Scientist: The target is the phosphocarrier protein HPr from Bacillaceae: MIKKQFIVNKETGFARPAILLVSLAHPFASDIFLECRGKRINLKHSPKSIMDIMDLEIKPGTEIYLKAIGADEVQAIEMIKDSLIKNDYVQ

The starting minibinder is: NPLTEEEKEELLAEVIEELVETLASYIEESGDEKKRKEIRQIVRKYAEKMIEAILNGKLNEEEIYEAYATNYEKAREEIKEVLKQQ

The two are predicted to dock like this:
């Protein structure tokens, strides 16, 4: 199991980050979760996952955690991290 | 021409943000937390329908906008019924 904290940087709307997270999680074998404010969302249940993330009403400065459990957990977290940073969605 | 994966993601983001944001004023207008919760559930129901419609790839861009207009009006009508309750 690997878990990594991020601080959100997205100024308007969280739909694009939510779509990205669910899309990036899909090809990995690991279970991948977004955790925020004590809620835990499985990223592999689109469209439910996208709307669960939207319901969090994430704002700039919000702390989120990505957690992966599985054979490819390290690769999953590193790719998601790199993509979130590249898109300027996290600090 | 079928939508590329990038075009699907772009359209998905636009539709979700529009549906959620344009209906958000009804959530703020609601006078109690039970009604707000019901309105959020309605918005979520129609947003999930649009997400599925876009992701299954059977609709072209024009058909997606038509489905959005239909789902928006259905959501609006259901929200109005919640707001009429005492």
């Amino acid at each position: 199991m690997i878990k990594k904290q991020f601080i959100v940087n997205k100024e308007t709307g969280f739909a694009r980050p939510a779509i990205l997270l669910v899309s990036l999680a899909h090809p990995f074998a690991s279970d991948i979760f977004l955790e925020c404010r004590g809620k835990r969302i499985n990223l592999k249940h689109s469209p439910k996952s996208i709307m669960d993330i939207m319901d969090l009403e994430i704002k700039p400065g919000t702390e989120i955690y990505l957690k992966a459990i599985g054979a490819d957990e390290v690769q999953a977290i590193e790719m998601i991290k790199d993509s979130l940073i590249k898109n300027d969605y996290v600090q | 021409n079928p939508l590329t994966e990038e075009e699907k993601e772009e359209l998905l983001a636009e539709v979700i943000e529009e549906l959620v944001e344009t209906l958000a004023s009804y959530i703020e207008e609601s006078g109690d937390e039970k009604k707000r919760k019901e309105i959020r559930q309605i918005v979520r129901k129609y947003a999930e329908k649009m997400i599925e419609a876009i992701l299954n790839g059977k609709l072209n861009e024009e058909e997606i906008y038509e489905a959005y207009a239909t789902n928006y009006e259905k959501a609006r009508e259901e929200i109005k019924e919640v707001l009429k309750q005492q």

Colleague: All the structures and binding effects here are predictions from computer models, not measurements.

Scientist: What happens with the binder's Glu17 to Met and Glu48 to Met?

Colleague: The pair gives a far poorer predicted binder. Glu17, in the first helix, rests against target Ala15, and Glu48, in the second, against target Met51. With both replaced, no reliable binding arrangement emerges, so we keep the starting design.

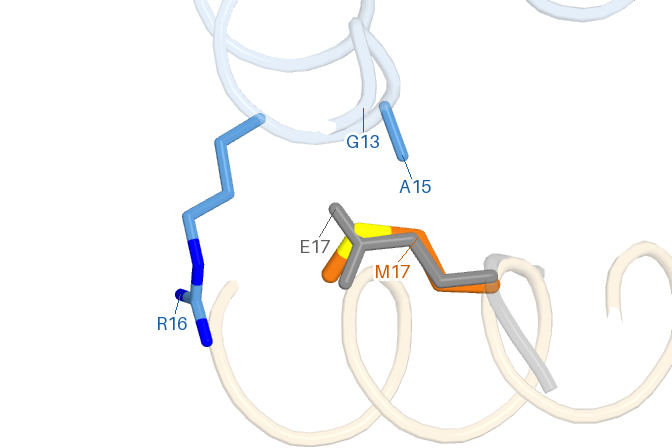
Glu17 to Met, overlaid on the earlier pose, with the old side chain gray, the new one orange and target Gly13, Ala15 and Arg16 blue. Here and below, any dashes link polar atoms that lie close in one sampled model; a bond that most other predictions lack is treated as absent in the text.

Scientist: And Glu48 to Arg alone?

Colleague: Predicted affinity decreases sharply, and the complex becomes uncertain. The glutamate lies against target Met51, and a positive charge there may be repelled by nearby target Lys48.

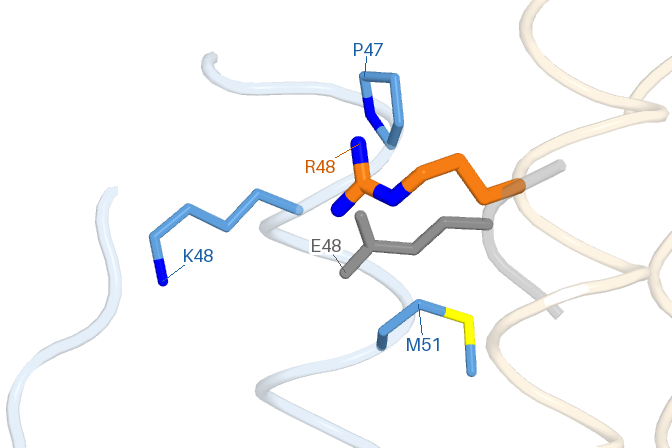
Glu48 to Arg beside target Pro47, Lys48 and Met51.

Scientist: What about Glu17 to Leu?

Colleague: It is strongly disfavored by the calculation, with no dependable pose. Leucine might seem a natural partner for target Ala15, but this spot may need a polar group.

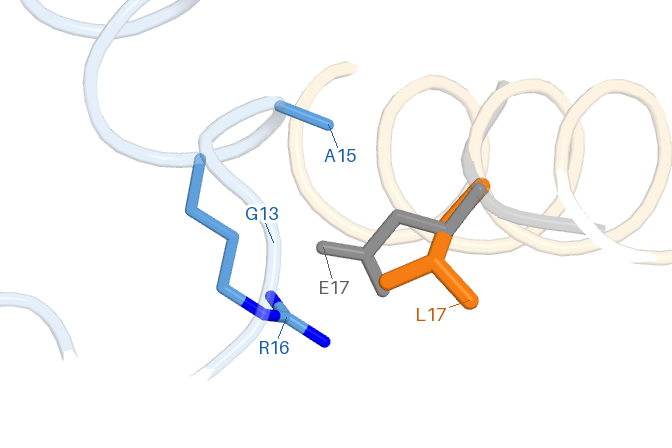
Glu17 to Leu, overlaid on the earlier pose, near target Gly13, Ala15 and Arg16.

Scientist: How do Leu12 to Ile and Arg44 to Lys fare?

Colleague: Predicted affinity falls steeply. Binder Leu12 touches target Ile19, while Arg44, in the second helix, lies against Met51 and forms salt bridges with Asp52 and Asp55. Both mutations are conservative, yet the variant has no convincing placement, and neither can be singled out.

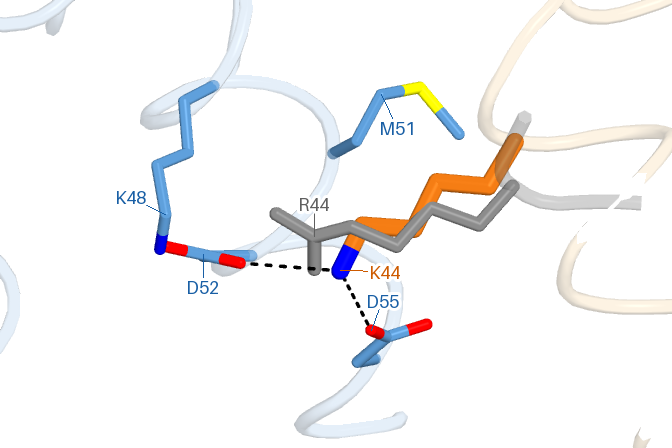
Arg44 to Lys with target Lys48, Met51, Asp52 and Asp55.

Scientist: Next, Glu10 to Trp with Arg44 to Trp?

Colleague: That is a much poorer predicted binder, again without a trustworthy pose. Tryptophans cannot reproduce Glu10's salt bridge to target Arg16 or Arg44's to the target aspartates, and their bulk may also interfere.

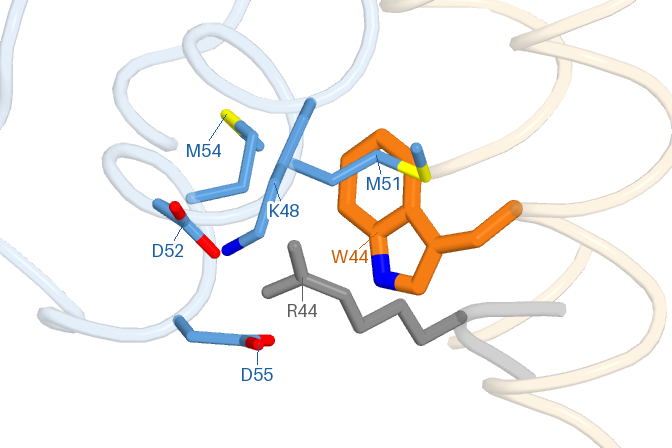
Arg44 to Trp near target Met51, Asp52 and Asp55.

Scientist: And Glu17 to Asp with Arg44 to Lys?

Colleague: The calculation heavily disfavors it. Both charges are preserved, but reach toward target Ala15 and the aspartates would change, and no clear pose results. Lys44 is shared with an earlier poor variant, which makes it a suspect, though it is never tested alone.

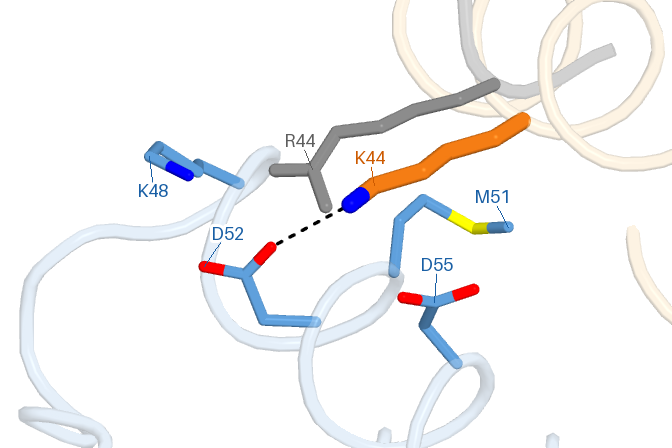
Arg44 to Lys among target Lys48, Met51, Asp52 and Asp55.

Scientist: What do Leu12 to Tyr and Glu17 to Met do?

Colleague: Predicted affinity decreases, and the binder docks differently. Position 12 moves from target Ile19 to Pro47, and position 17 from Ala15 to Val22, Ser23 and Ile50. The starting design remains the current lead.

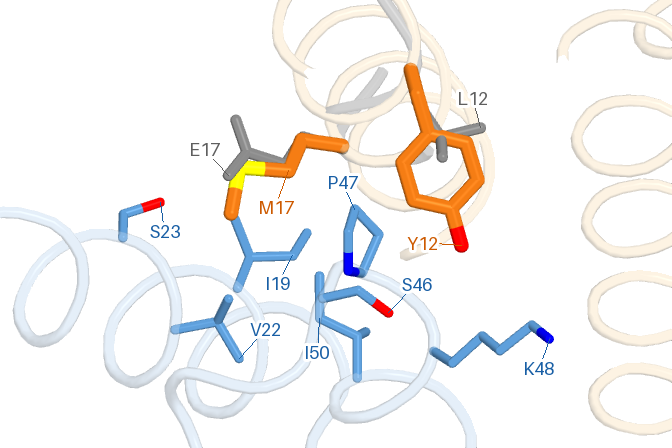
Leu12 to Tyr and Glu17 to Met, with the old binder overlaid on the new pose, near target Ile19, Val22, Ser23, Pro47 and Ile50.

Scientist: How about Ala13 to Gly?

Colleague: This is a better predicted binder and becomes the current lead. Alanine in the first helix presses on target Arg16, whereas glycine only grazes Ala15, Arg16 and Ile19. Binder Glu10 now packs against Arg16, so removing the methyl group may let the helix settle more comfortably.

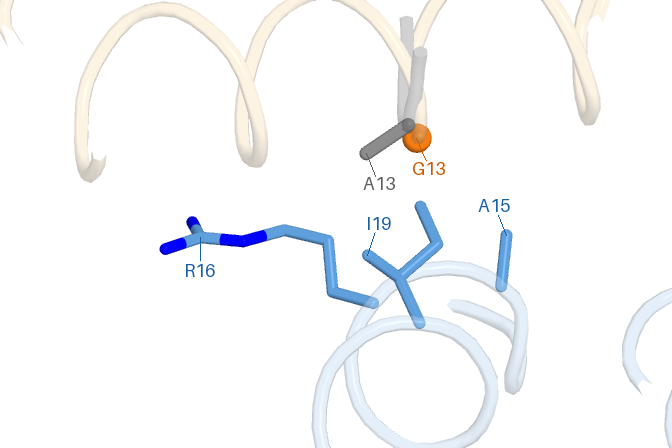
Ala13 to Gly beside target Ala15, Arg16 and Ile19.

Scientist: From there, Glu10 to Asp and Ala47 to Gly?

Colleague: Predicted affinity increases, and both are carried forward. Asp10 keeps the packing on target Arg16 and adds a salt bridge and a backbone hydrogen bond. Gly47, in the second helix, only brushes target Met51, where alanine rested. Binder Glu17 also gains a hydrogen bond to the backbone of target Phe14. Shorter side chains may allow a closer fit, but their contributions cannot be separated.

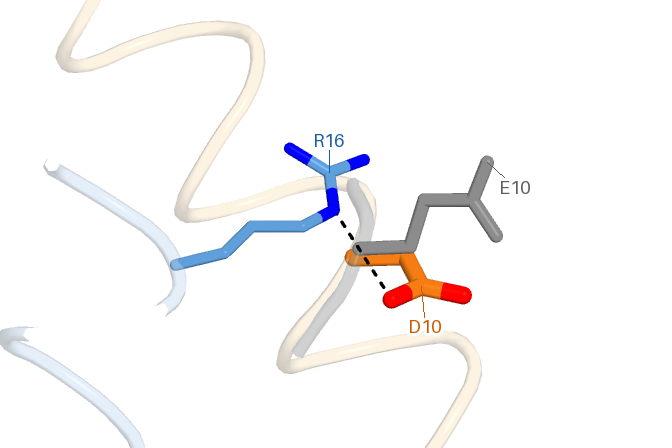
Glu10 to Asp with target Arg16.

Scientist: What about Leu19 to Phe in the binder?

Colleague: Predicted affinity is essentially unchanged, so it is not kept. Neither side chain in this first-helix position makes lasting contact with the target. Binder Glu17 loses its contacts with target Phe14 and Ala15, at no evident cost.

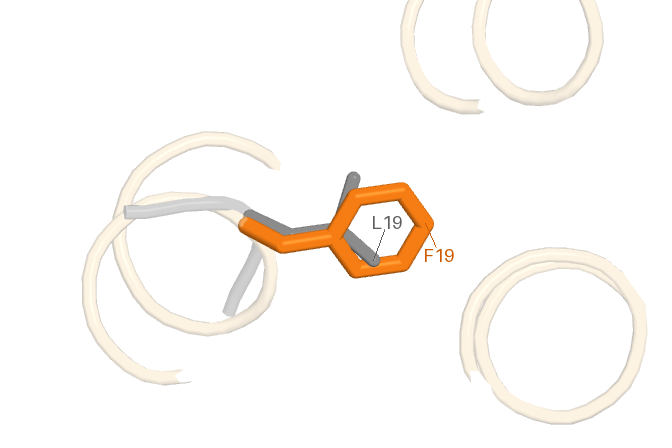
Leu19 to Phe, with no target residue close enough to draw.

Scientist: And Ala24 to Arg with Val43 to Arg?

Colleague: The pair is favored by the calculation and joins the current lead. Ala24, in the first helix, had no stable contact, and Val43, in the second, just grazed target Met51. Arg24 now forms a salt bridge with target Glu57 and Arg43 with Asp55, plausibly because long, positive side chains can reach this acidic edge. Binder Val20 also meets target Met54, although Glu17 loses its bond to Phe14.

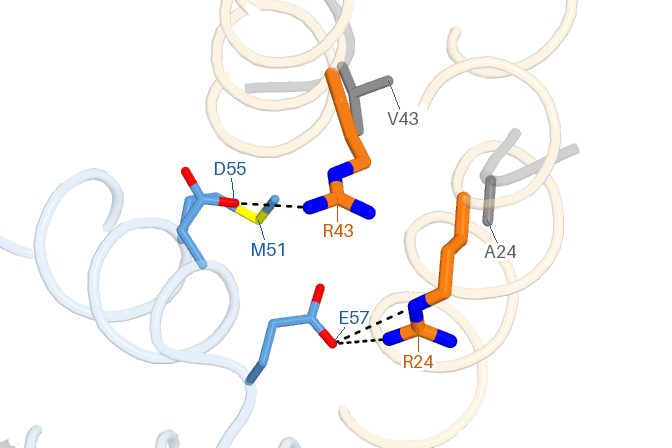
Val43 to Arg and Ala24 to Arg near target Met51, Asp55 and Glu57.

Scientist: Then Glu17 to Asp with Arg44 to Gln?

Colleague: Predicted affinity increases, making this the current lead. Asp17 keeps glutamate's contacts with target Gly13 and Ala15, including the backbone hydrogen bond to Ala15, and adds one to the Phe14 backbone. Gln44 trades the salt bridges to target Asp52 and Asp55 for a hydrogen bond to Asp52 and packing on Met51. With Arg43 serving Asp55, a charge at 44 may be unnecessary. Asp17 fared badly alongside Lys44, so context seems to matter.

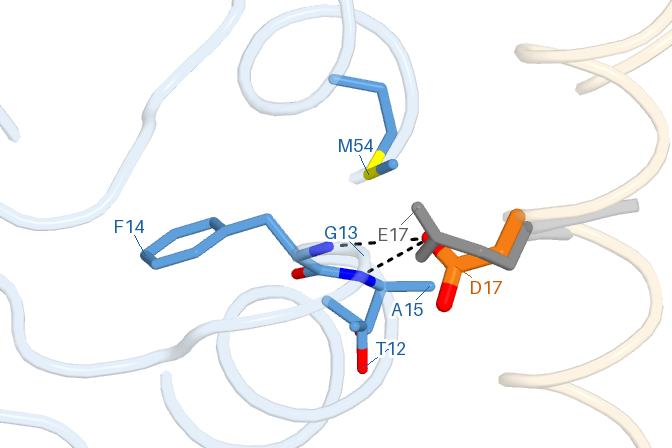
Glu17 to Asp beside target Gly13, Phe14 and Ala15.

Scientist: How do Gln44 to Ser and Glu48 to Val compare?

Colleague: The calculation rates them about level with the current lead, which stays. Ser44 loses the hydrogen bond to target Asp52 and only skims Met51. Val48 keeps target Pro47 and Lys48 but loses Met51. Binder Glu52 gains contact with Pro47, perhaps compensating.

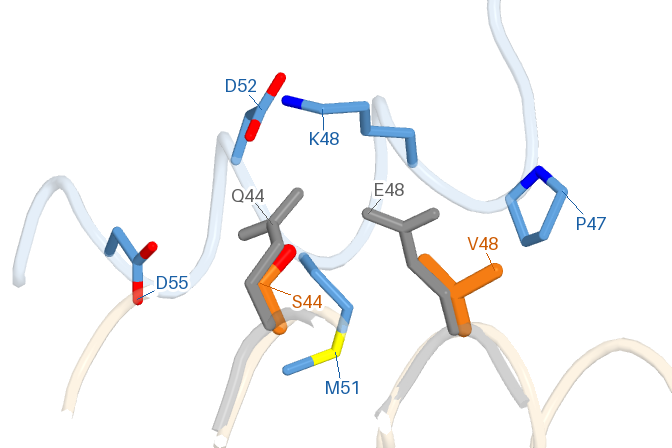
Glu48 to Val and Gln44 to Ser near target Pro47, Lys48, Met51, Asp52 and Asp55.

Scientist: What about Gly13 to Asn and Glu48 to Gly?

Colleague: That is a far poorer predicted binder. Asn13 packs on target Arg16 and hydrogen-bonds to its backbone, but Gly48 gives up most of its contact with Pro47, Lys48 and Met51. Binder Ile16 gains target Met51 and Gln44 gains Asp55, while Glu9 and Ile16 both lose target Ile19. Crowding at 13, a gap at 48, or both could be responsible.

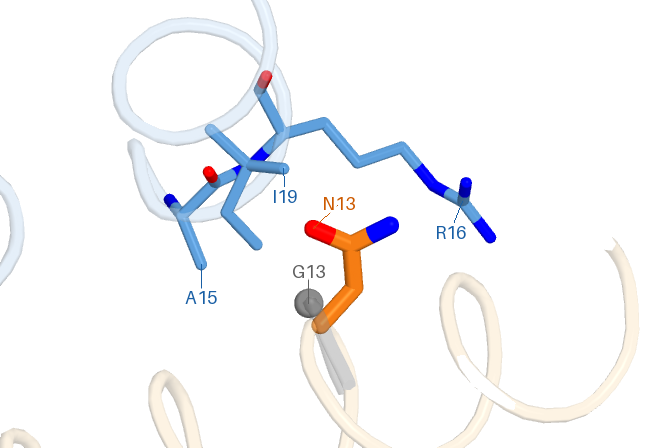
Gly13 to Asn with target Ala15, Arg16 and Ile19.

Scientist: And Glu9 to Tyr with Ile16 to Val?

Colleague: Predicted affinity hardly moves, so neither is adopted. In the first helix, Tyr9 lies on target Ile19 as glutamate did, while the smaller Val16 keeps Ala15 and Met54 but loses Ile19. A new salt bridge from binder Asp17 to target Arg16 may offset that.

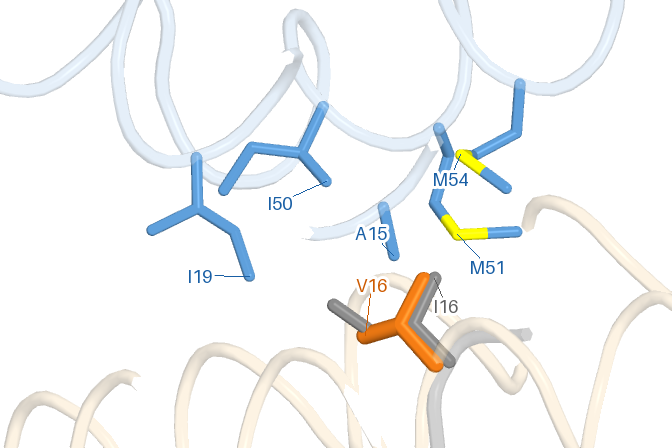
Ile16 to Val among target Ala15, Ile19 and Met54.

Scientist: What does Asp10 to Tyr do?

Colleague: It is a comparable predicted binder, and the current lead stands. The salt bridge to target Arg16 gives way to packing, which an aromatic ring can do well against arginine.

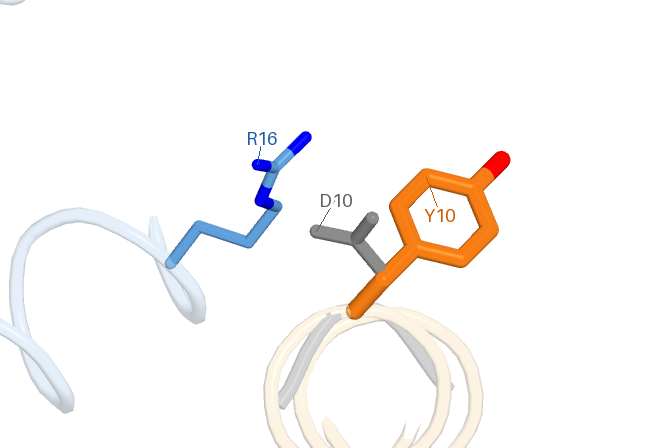
Asp10 to Tyr beside target Arg16.

Scientist: And Asp10 to Arg with Arg24 to Ser?

Colleague: The calculation shows no real preference, so we leave them out. Arg10 scarcely reaches target Arg16, and Ser24 drops what had become only a glancing contact with target Glu57. Neither charge pairing seems essential.

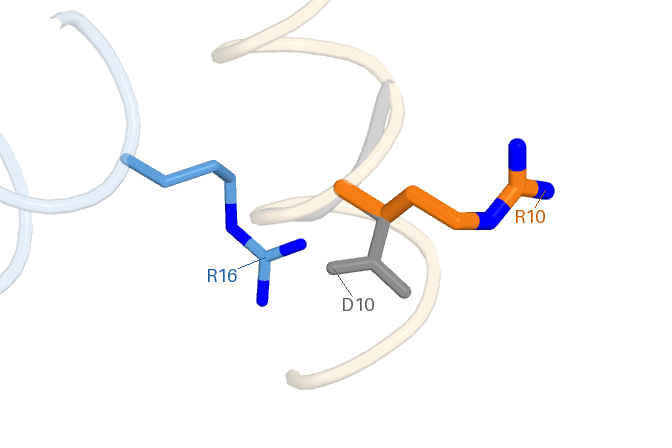
Asp10 to Arg near target Arg16.

Scientist: How about Glu48 to Met alone?

Colleague: Predicted affinity stays about the same, as does the current lead. Methionine covers target Pro47, Lys48 and Met51 just as glutamate does, and binder Gln44 gains a hydrogen bond to target Asp55. In this background, position 48 appears to supply packing without needing a negative charge.

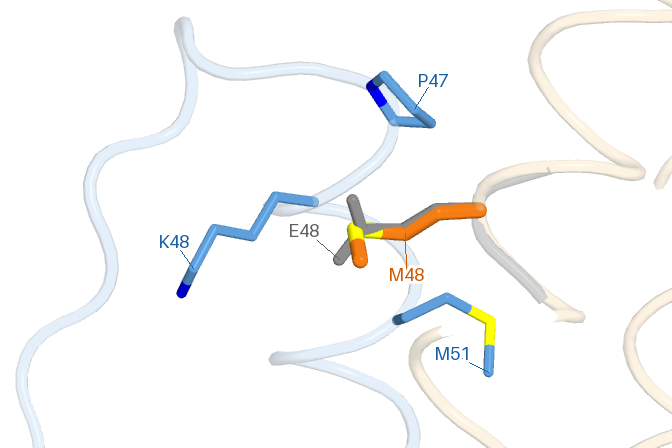
Glu48 to Met against target Pro47, Lys48 and Met51.

Scientist: And Ile16 to Val with Gly47 to Asp?

Colleague: It is strongly disfavored by the calculation, with no credible pose. Val16 was tolerated alongside Tyr9, so suspicion falls on Asp47, which would push a charge into the narrow space beside hydrophobic target Met51.

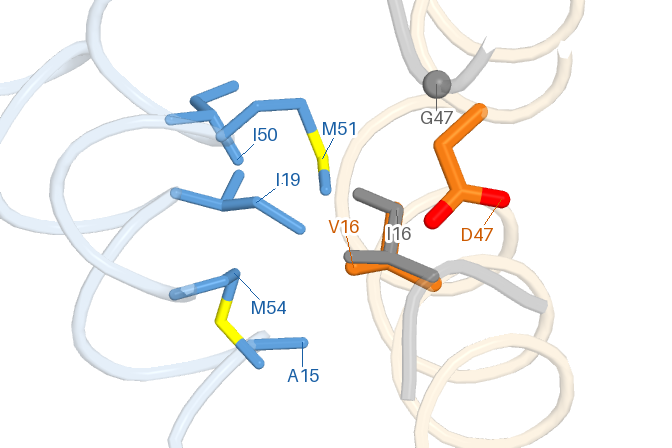
Ile16 to Val and Gly47 to Asp near target Ala15, Ile19, Ile50, Met51 and Met54.

Scientist: Which design comes out best overall?

Colleague: The one from the trial pairing Asp17 with Gln44, which also carries Asp10, Gly13, Arg24, Arg43 and Gly47. It is a far better predicted binder than the start, with a confidently modelled interface: NPLTEEEKEDLLGEVIDELVETLRSYIEESGDEKKRKEIRQIRQKYGEKMIEAILNGKLNEEEIYEAYATNYEKAREEIKEVLKQQ

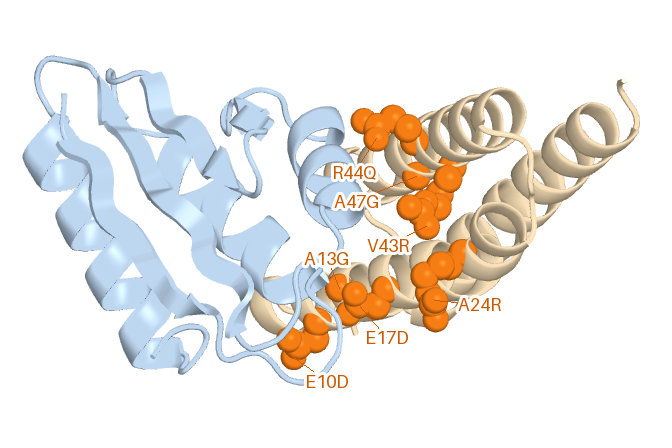
The final complex, with the target pale blue, the binder pale orange and side chains that differ from the start as orange spheres.

Scientist: So what does this target want from a binder?

Colleague: The predictions favor a hydrophobic center, with binder Leu12, Ile16, Val20 and Ile51 covering target Ala15, Ile19, Pro47, Ile50, Met51 and Met54. They favor glycine at binder positions 13 and 47, and enough side chain at 48 to pack on target Pro47 and Lys48. Around that center, they favor Asp17 for the backbone of target Phe14 and Ala15, Arg43 for target Asp55, and a neutral polar residue at 44, although those gains all come from paired mutations. Positions 9, 10 and 24 look more permissive. The predictions argue against hydrophobic residues at 17 and arginine at 48 and, less directly, against lysine or tryptophan at 44, asparagine at 13, aspartate at 47 and glycine at 48.